Substitutions in a minibinder against the NudC Nudix domain

Target sequence: PRLSPSMIVLVTRGDELLLARSPRFAPGVYSTLAGYVEPGESVEQCVAREVREEVGVDIHPPQYIASQGWPFPHSLMLGFHAEYAGGEIVPQPEEIEDARWFHIDNLPALPARQSIARYLIELY

Starting binder sequence: SEPQRQFDQTAAQLRELIKKASGEDREVMQRQLAQFRKLFERYKANLGPEAFAREFRKLMMAVYMNNFPLNNQ

In silico complex, binder last:
């Protein structure tokens, strides 16, 4: 079987984290941003594209942090940190229910402790 | 069918993760499994395979992001 590459990114601005939630998440839970890599782009290009598409902001080149495999369906998720570079948050309404900056001392409900999203957040 | 195979594999693996999980993590995974079951019931009723694949990918993204035990632990 072939691997479906995807990325996940924590966008940061100093002591603030850009977190978002989709309608599919448990109530009140916010997470990082993620998306599938499309044909013809690098994973770094995917990170910038998905952030722009989902929440409307620009980022500096992302920093690779870790990856996580998933045995079904054949998936590899690459995880990143990226610094905010400009723009105002404009959530993509079909995918993002809410997106905002959260200060690291006042975070909302987060994903599972063992998740890659939680790892990216806690490592920062 | 391909949707049947995808559902069966995903449900089996989520059930294994649920066995290892506890507290709120377990509840999240159980909610996700219920979402996959509902999607598959829609497919059996009348959802086309392409629409199933699109919705399946959305549900899988939430799983990949939010509740997978890290292999690096």
């Amino acid at each position: 079987p072939r691997l479906s590459p995807s990325m996940i990114v924590l966008v940061t601005r100093g002591d603030e984290l850009l977190l978002a939630r989709s309608p599919r998440f448990a109530p009140g839970v916010y997470s990082t941003l993620a998306g599938y890599v499309e044909p013809g782009e690098s994973v770094e290009q995917c990170v910038a594209r998905e952030v722009r598409e989902e929440v409307g902001v620009d980022i500096h080149p992302p920093q690779y942090i870790a990856s996580q495999g998933w045995p079904f369906p054949h998936s590899l998720m690459l995880g990143f940190h990226a610094e905010y570079a400009g723009g105002e948050i404009v959530p993509q309404p079909e995918e993002i229910e809410d997106a905002r900056w959260f200060h690291i001392d006042n975070l909302p409900a987060l994903p599972a402790r063992q998740s890659i999203a939680r790892y990216l957040i806690e490592l920062y | 069918s391909e949707p049947q195979r995808q559902f069966d594999q995903t449900a089996a693996q989520l059930r294994e993760l649920i066995k290892k999980a506890s507290g709120e993590d377990r509840e999240v995974m159980q909610r996700q499994l219920a979402q996959f079951r509902k999607l598959f019931e829609r497919y059996k009723a009348n959802l086309g395979p392409e629409a199933f694949a699109r919705e399946f990918r959305k549900l899988m993204m939430a799983v990949y992001m939010n509740n997978f035990p890290l292999n690096n632990q």

The target was the Nudix hydrolase domain of the NAD-capped RNA hydrolase NudC from Stutzerimonas stutzeri. Its site combined strand residues, including I8, A34, Y36, Q68, W70 and M77, with loops around R24, S31, F72 and A112 and a helix bearing I116 and Y119. The 73-residue binder met it mainly through the third of its helices.

Nothing was assayed: all structures and effects on binding were computed predictions. Each design made one substitution in the best design so far and was compared with it, and substitutions were carried forward only where stated.

The first design changed N to E at position 71, a binder loop residue with no steady target contact. The binder ended up with about the same predicted binding as before. The glutamate only grazed target G69, probably too lightly for its charge to matter.

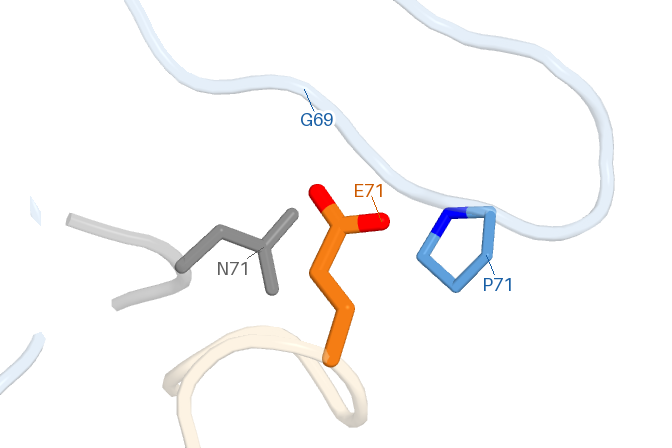
N to E at position 71, with the old side chain in gray (old binder overlaid on the new pose), the new one in orange, and target G69 and P71 in blue. Here and below, any dashes link polar atoms that lie close in one sampled model; some don't hold up in repeat predictions, and the text doesn't count them.

Y to H at position 64 replaced a third-helix tyrosine that lay against target Y36, W70, P73, S75 and M77 and hydrogen-bonded to the P73 backbone. With histidine in place, predicted binding rose, and the substitution was carried forward. The smaller ring still met target W70, P73 and M77 but bonded to the F72 backbone instead. Binder M60 also reached target F72, and binder F68 reached target A112, so less bulk may have let the helix settle better.

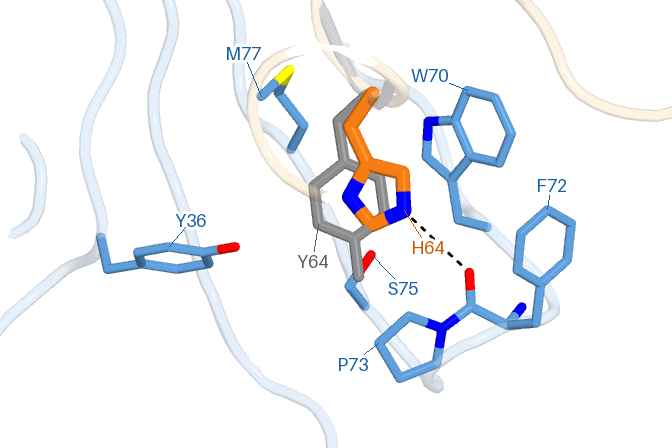
Y to H at position 64, among target Y36, W70, F72, P73, S75 and M77.

V to I at position 28 enlarged a second-helix residue that just brushed target A26. The modelled interface was plausibly less stable afterward. Isoleucine found no steady contact, and binder M60 and F68 lost their new contacts, while binder H64 lost its hydrogen bond. The extra carbon may have disturbed how the helices sat.

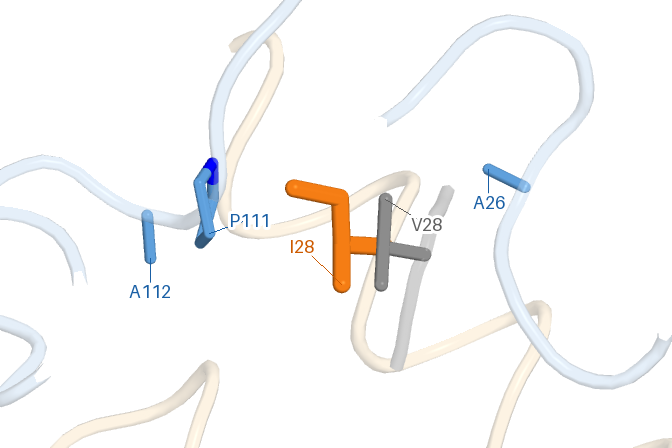
V to I at position 28, with target A26, P111 and A112.

Q to R at position 13 altered a first-helix residue resting on target F72. It yielded a binder expected to grip less firmly than the best design so far. Arginine still touched F72, but binder H64 lost its contacts with the target F72 backbone and P73. New contacts between binder N71 and target G69 apparently did not compensate.

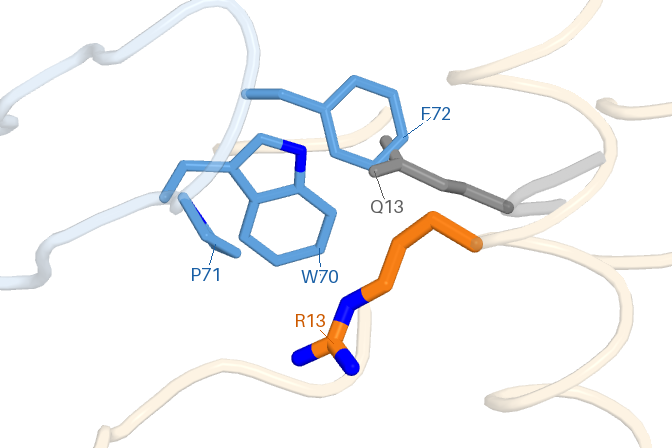
Q to R at position 13, with target W70, P71 and F72.

A to D at position 62 put a charge where the third helix touched target F25. In the model, the binder ended up binding about as well as before. Aspartate kept that contact and formed a salt bridge with target R24, while binder L59 lost its hold on the same arginine. Gain and loss may have cancelled.

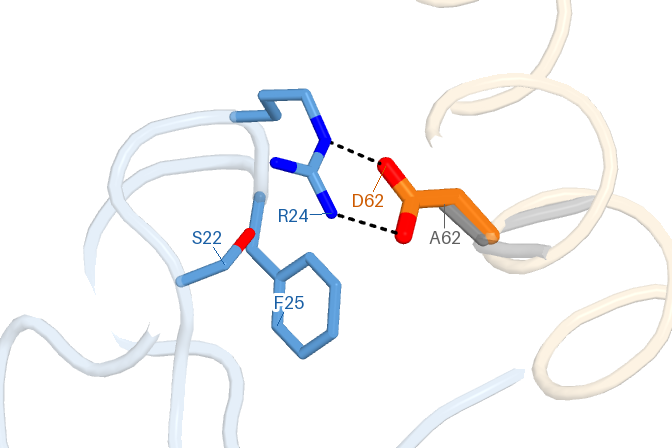
A to D at position 62, with target S22, R24 and F25.

N to Q at position 67 lengthened a third-helix residue that skimmed target W70, S115 and I116. With glutamine in place, computed binding stayed level. It leaned more fully on target W70, which seemingly added little.

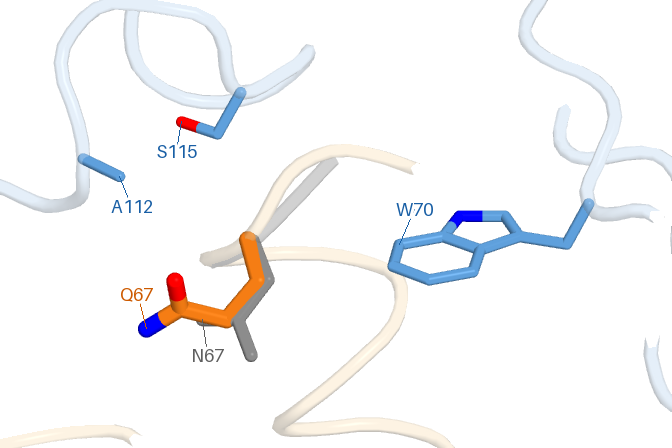
N to Q at position 67, with target W70, A112 and S115.

D to W at position 25 replaced a second-helix residue in faint contact with target A112. The interface afterward was predicted to be far less stable. Tryptophan found no steady partner, and binder H64 lost its bond to target F72 and its contact with P73. A large ring with nowhere to sit may have unsettled the binder's placement.

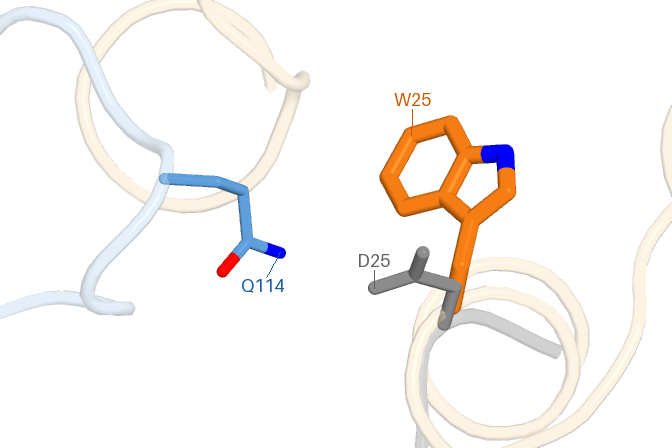
D to W at position 25, with target Q114 and the old binder overlaid on the new pose.

P to S at position 69 changed a binder loop residue lying against target Q68 and W70. The resulting binder was expected to grip just as firmly as the best design so far. Serine kept both contacts and hydrogen-bonded to the target G69 backbone. This was perhaps offset by losses, including the hydrogen bond from binder H64 and a salt bridge between binder K58 and target E95.

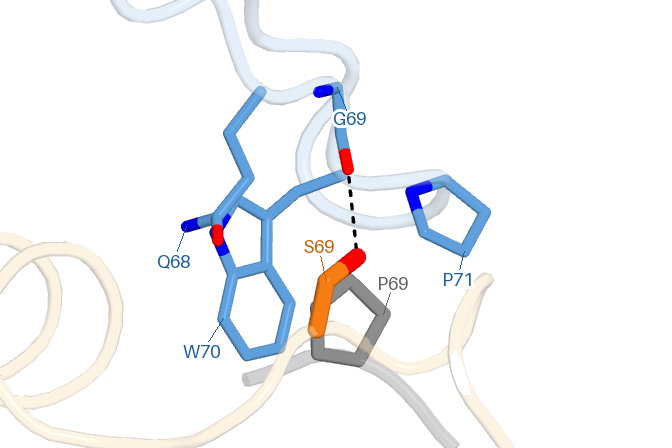
P to S at position 69, with target Q68, G69, W70 and P71.

V to F at position 63 enlarged a third-helix residue touching target W70. The binder ended up with worse predicted binding. Phenylalanine met the same tryptophan and gained no new partner, while binder H64 lost its bond to target F72. The added bulk possibly nudged its neighbor out of position.

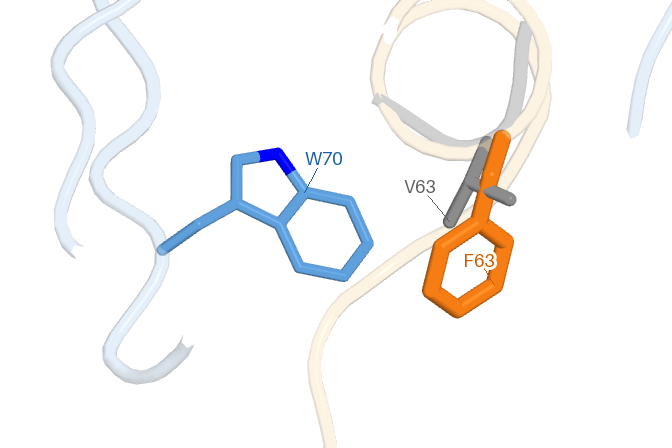
V to F at position 63, with target W70.

P to L at position 69 revisited the loop proline beside target Q68 and W70. With leucine in place, predicted binding rose sharply, and the substitution was carried forward alongside binder H64. The pose shifted: leucine lay against target Q114, and its backbone hydrogen-bonded to target Q68. Binder Q6 and Q9 took over from Q13 at target F72, and binder D25 bonded to the target R113 backbone. Since serine had brought no gain, removing proline was apparently not enough, and leucine's larger nonpolar side chain probably favored the new arrangement.

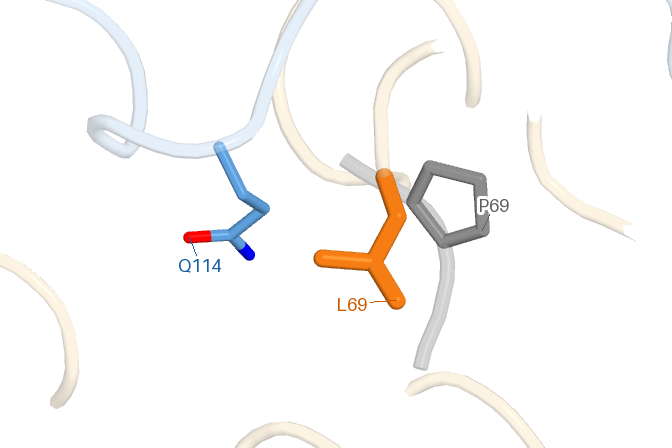
P to L at position 69, with target Q114 and the old binder overlaid on the new pose.

L to Y at position 59 replaced a third-helix leucine resting against target R24. The interface afterward was computed to be far less stable. The binder could not be placed reliably, so there were no contacts to explain the result.

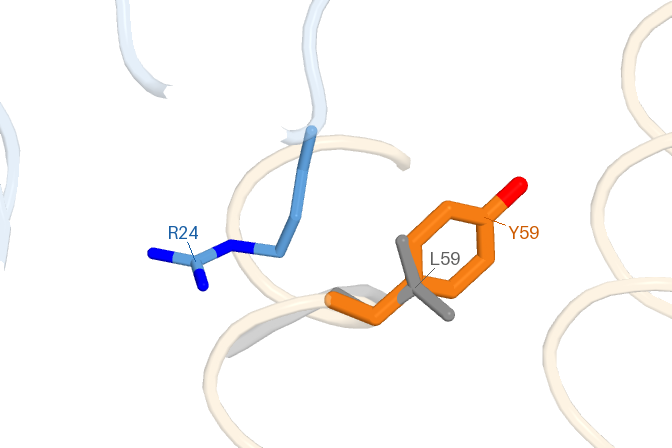
L to Y at position 59, with target R24.

L to Q at position 69 put a polar side chain on the residue that touched target Q114 and bonded to Q68. It yielded a binder predicted to grip far less firmly than the best design so far. The pose moved again, with glutamine against target Q68 and W70, as proline and serine had been. Binder D25 lost target A112 and R113, supporting the idea that leucine sustained the preferred pose.

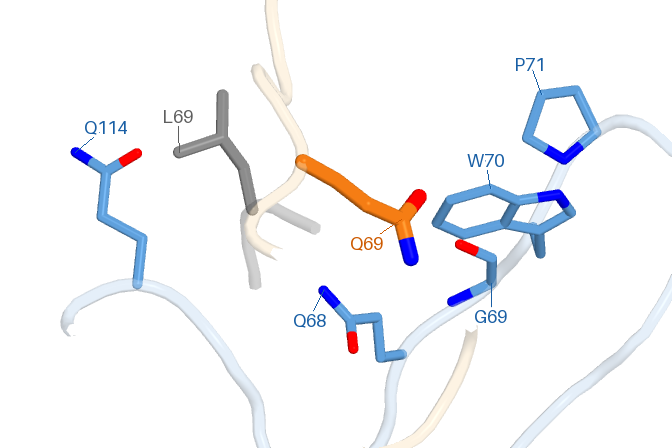
L to Q at position 69, with target Q68, G69, W70, P71 and Q114.

L to H at position 70 changed a loop residue nestled against target Q68, I116 and Y119, its backbone bonded to that of target Q114. The modelled binder ended up binding about as well as before. Histidine kept that bond and the I116 and Y119 contacts, and hydrogen-bonded to target Q68. The polar gains may only have repaid the cost of shedding water.

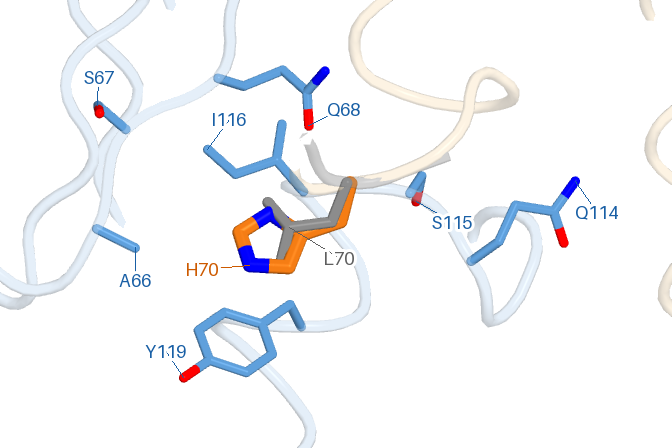
L to H at position 70, with target Q68, Q114, I116 and Y119.

L to R at position 70 introduced a charge at the same leucine, beside target Q68, I116 and Y119. With arginine in place, predicted binding stayed level. The backbone bond to target Q114 and the contacts with I116 and Y119 survived again, suggesting that they mattered more than side-chain identity.

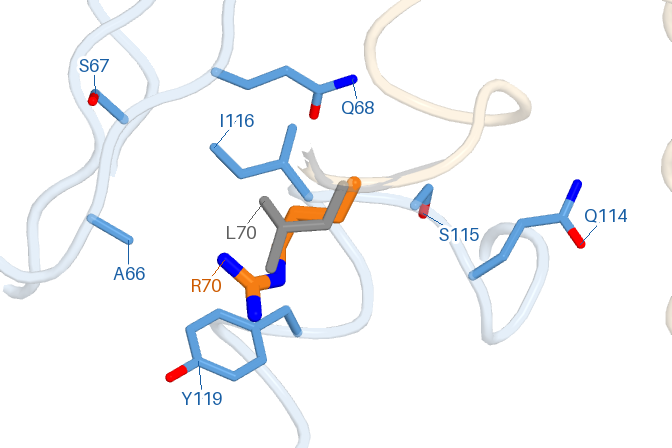
L to R at position 70, with target Q68, Q114, I116 and Y119.

N to L at position 66 replaced a third-helix asparagine that hydrogen-bonded to target S31, touched P111 and made a backbone-to-backbone bond with A112. The modelled interface was plausibly much less stable afterward. Leucine lay against target F25 and P111, but both bonds were gone. Similar size apparently could not replace the amide's polarity.

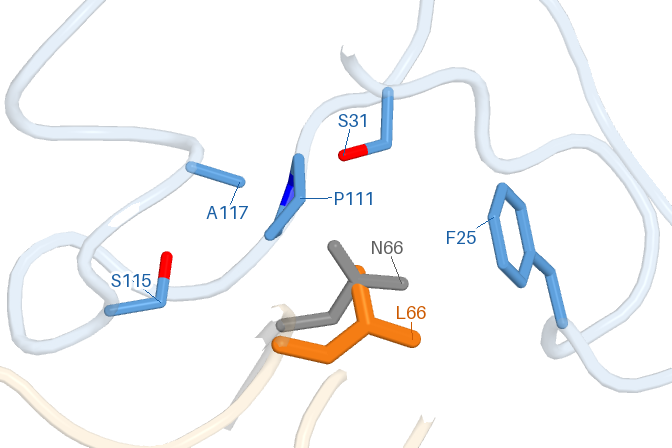
N to L at position 66, with target F25, S31, P111, S115 and A117.

M to W at position 65 enlarged a third-helix residue seated among target I8, A34 and M77, its backbone bonded to that of target A117. This yielded a binder expected to grip less firmly than the best design so far. Tryptophan kept all of these, reached target F25 and hydrogen-bonded to S31. The contacts did not explain the decline, though a rigid ring might have crowded a space suited to flexible methionine.

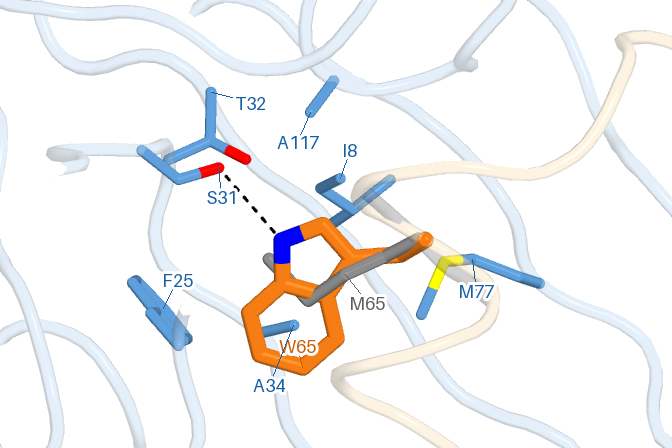
M to W at position 65, with target I8, F25, S31, A34, M77 and A117.

N to M at position 66 put a flexible chain in place of the asparagine bonded to target S31 and A112. The binder ended up with far worse predicted binding. Like leucine, methionine touched target F25 and P111 and made neither bond, so flexibility seemed no remedy for the missing amide.

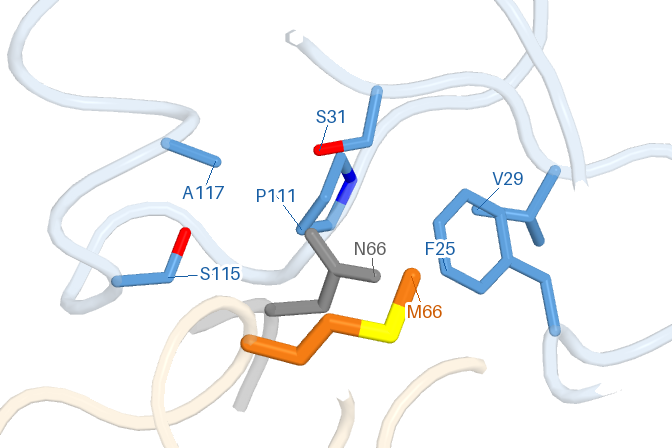
N to M at position 66, with target F25, V29, S31 and P111.

N to F at position 66 exchanged that same partner of target S31, P111 and A112 for an aromatic residue. With phenylalanine in place, computed binding fell steeply. The ring touched target F25, V29, S31 and P111 without restoring either bond. Broader nonpolar contact appeared to be worth less here than well-placed hydrogen bonds.

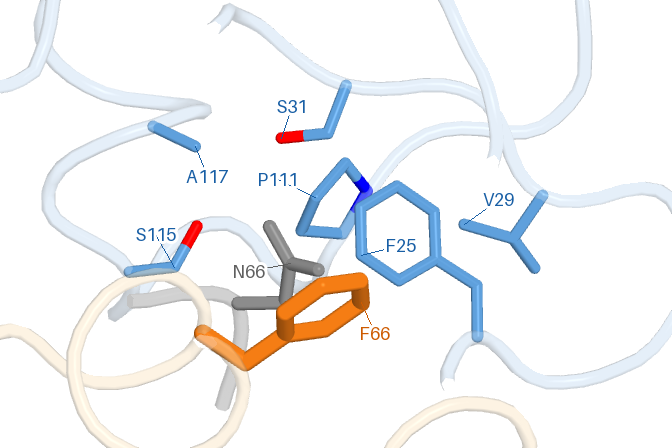
N to F at position 66, with target F25, V29, S31 and P111.

M to L at position 61 changed a third-helix residue lying across target A34, G35, Y36 and M77. The modelled interface was plausibly as stable as before. Leucine covered the same residues, suggesting that either medium-sized hydrophobic side chain suited this patch.

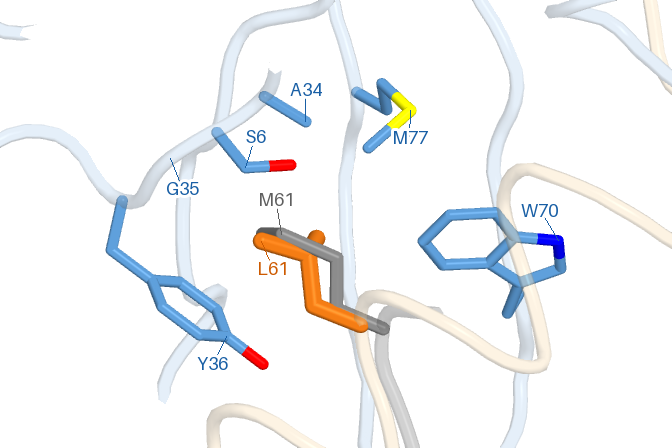
M to L at position 61, with target A34, G35, Y36 and M77.

The best design overall carried Y to H at position 64 and P to L at position 69. It was predicted to bind far better than the starting binder, and its interface was modelled with confidence.

Final binder sequence: SEPQRQFDQTAAQLRELIKKASGEDREVMQRQLAQFRKLFERYKANLGPEAFAREFRKLMMAVHMNNFLLNNQ

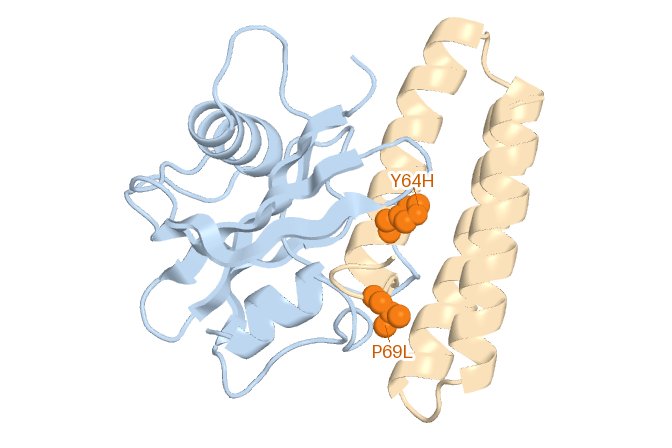
The whole final complex, with the target in pale blue, the binder in pale orange and the side chains that differ from the start as orange spheres.

The predictions favored an interface carried by the binder's third helix and the loop after it. Against the target's strands, they favored moderate hydrophobic side chains: methionine or leucine at position 61, and methionine over tryptophan at 65. They preferred histidine to tyrosine at position 64, beside target W70, and strongly preferred asparagine at 66, where it bonded to target S31. In the loop, leucine at 69, against target Q114, did much better than proline or glutamine. Position 70 accepted leucine, histidine or arginine, each keeping the backbone bond to target Q114 and contact with I116 and Y119.

The predictions disfavored nonpolar replacements at binder position 66, large aromatics at 25, 59, 63 and 65, isoleucine at 28 and arginine at 13. An added salt bridge or hydrogen bond did not by itself improve predicted binding, and both gains came with new contacts elsewhere along the binder.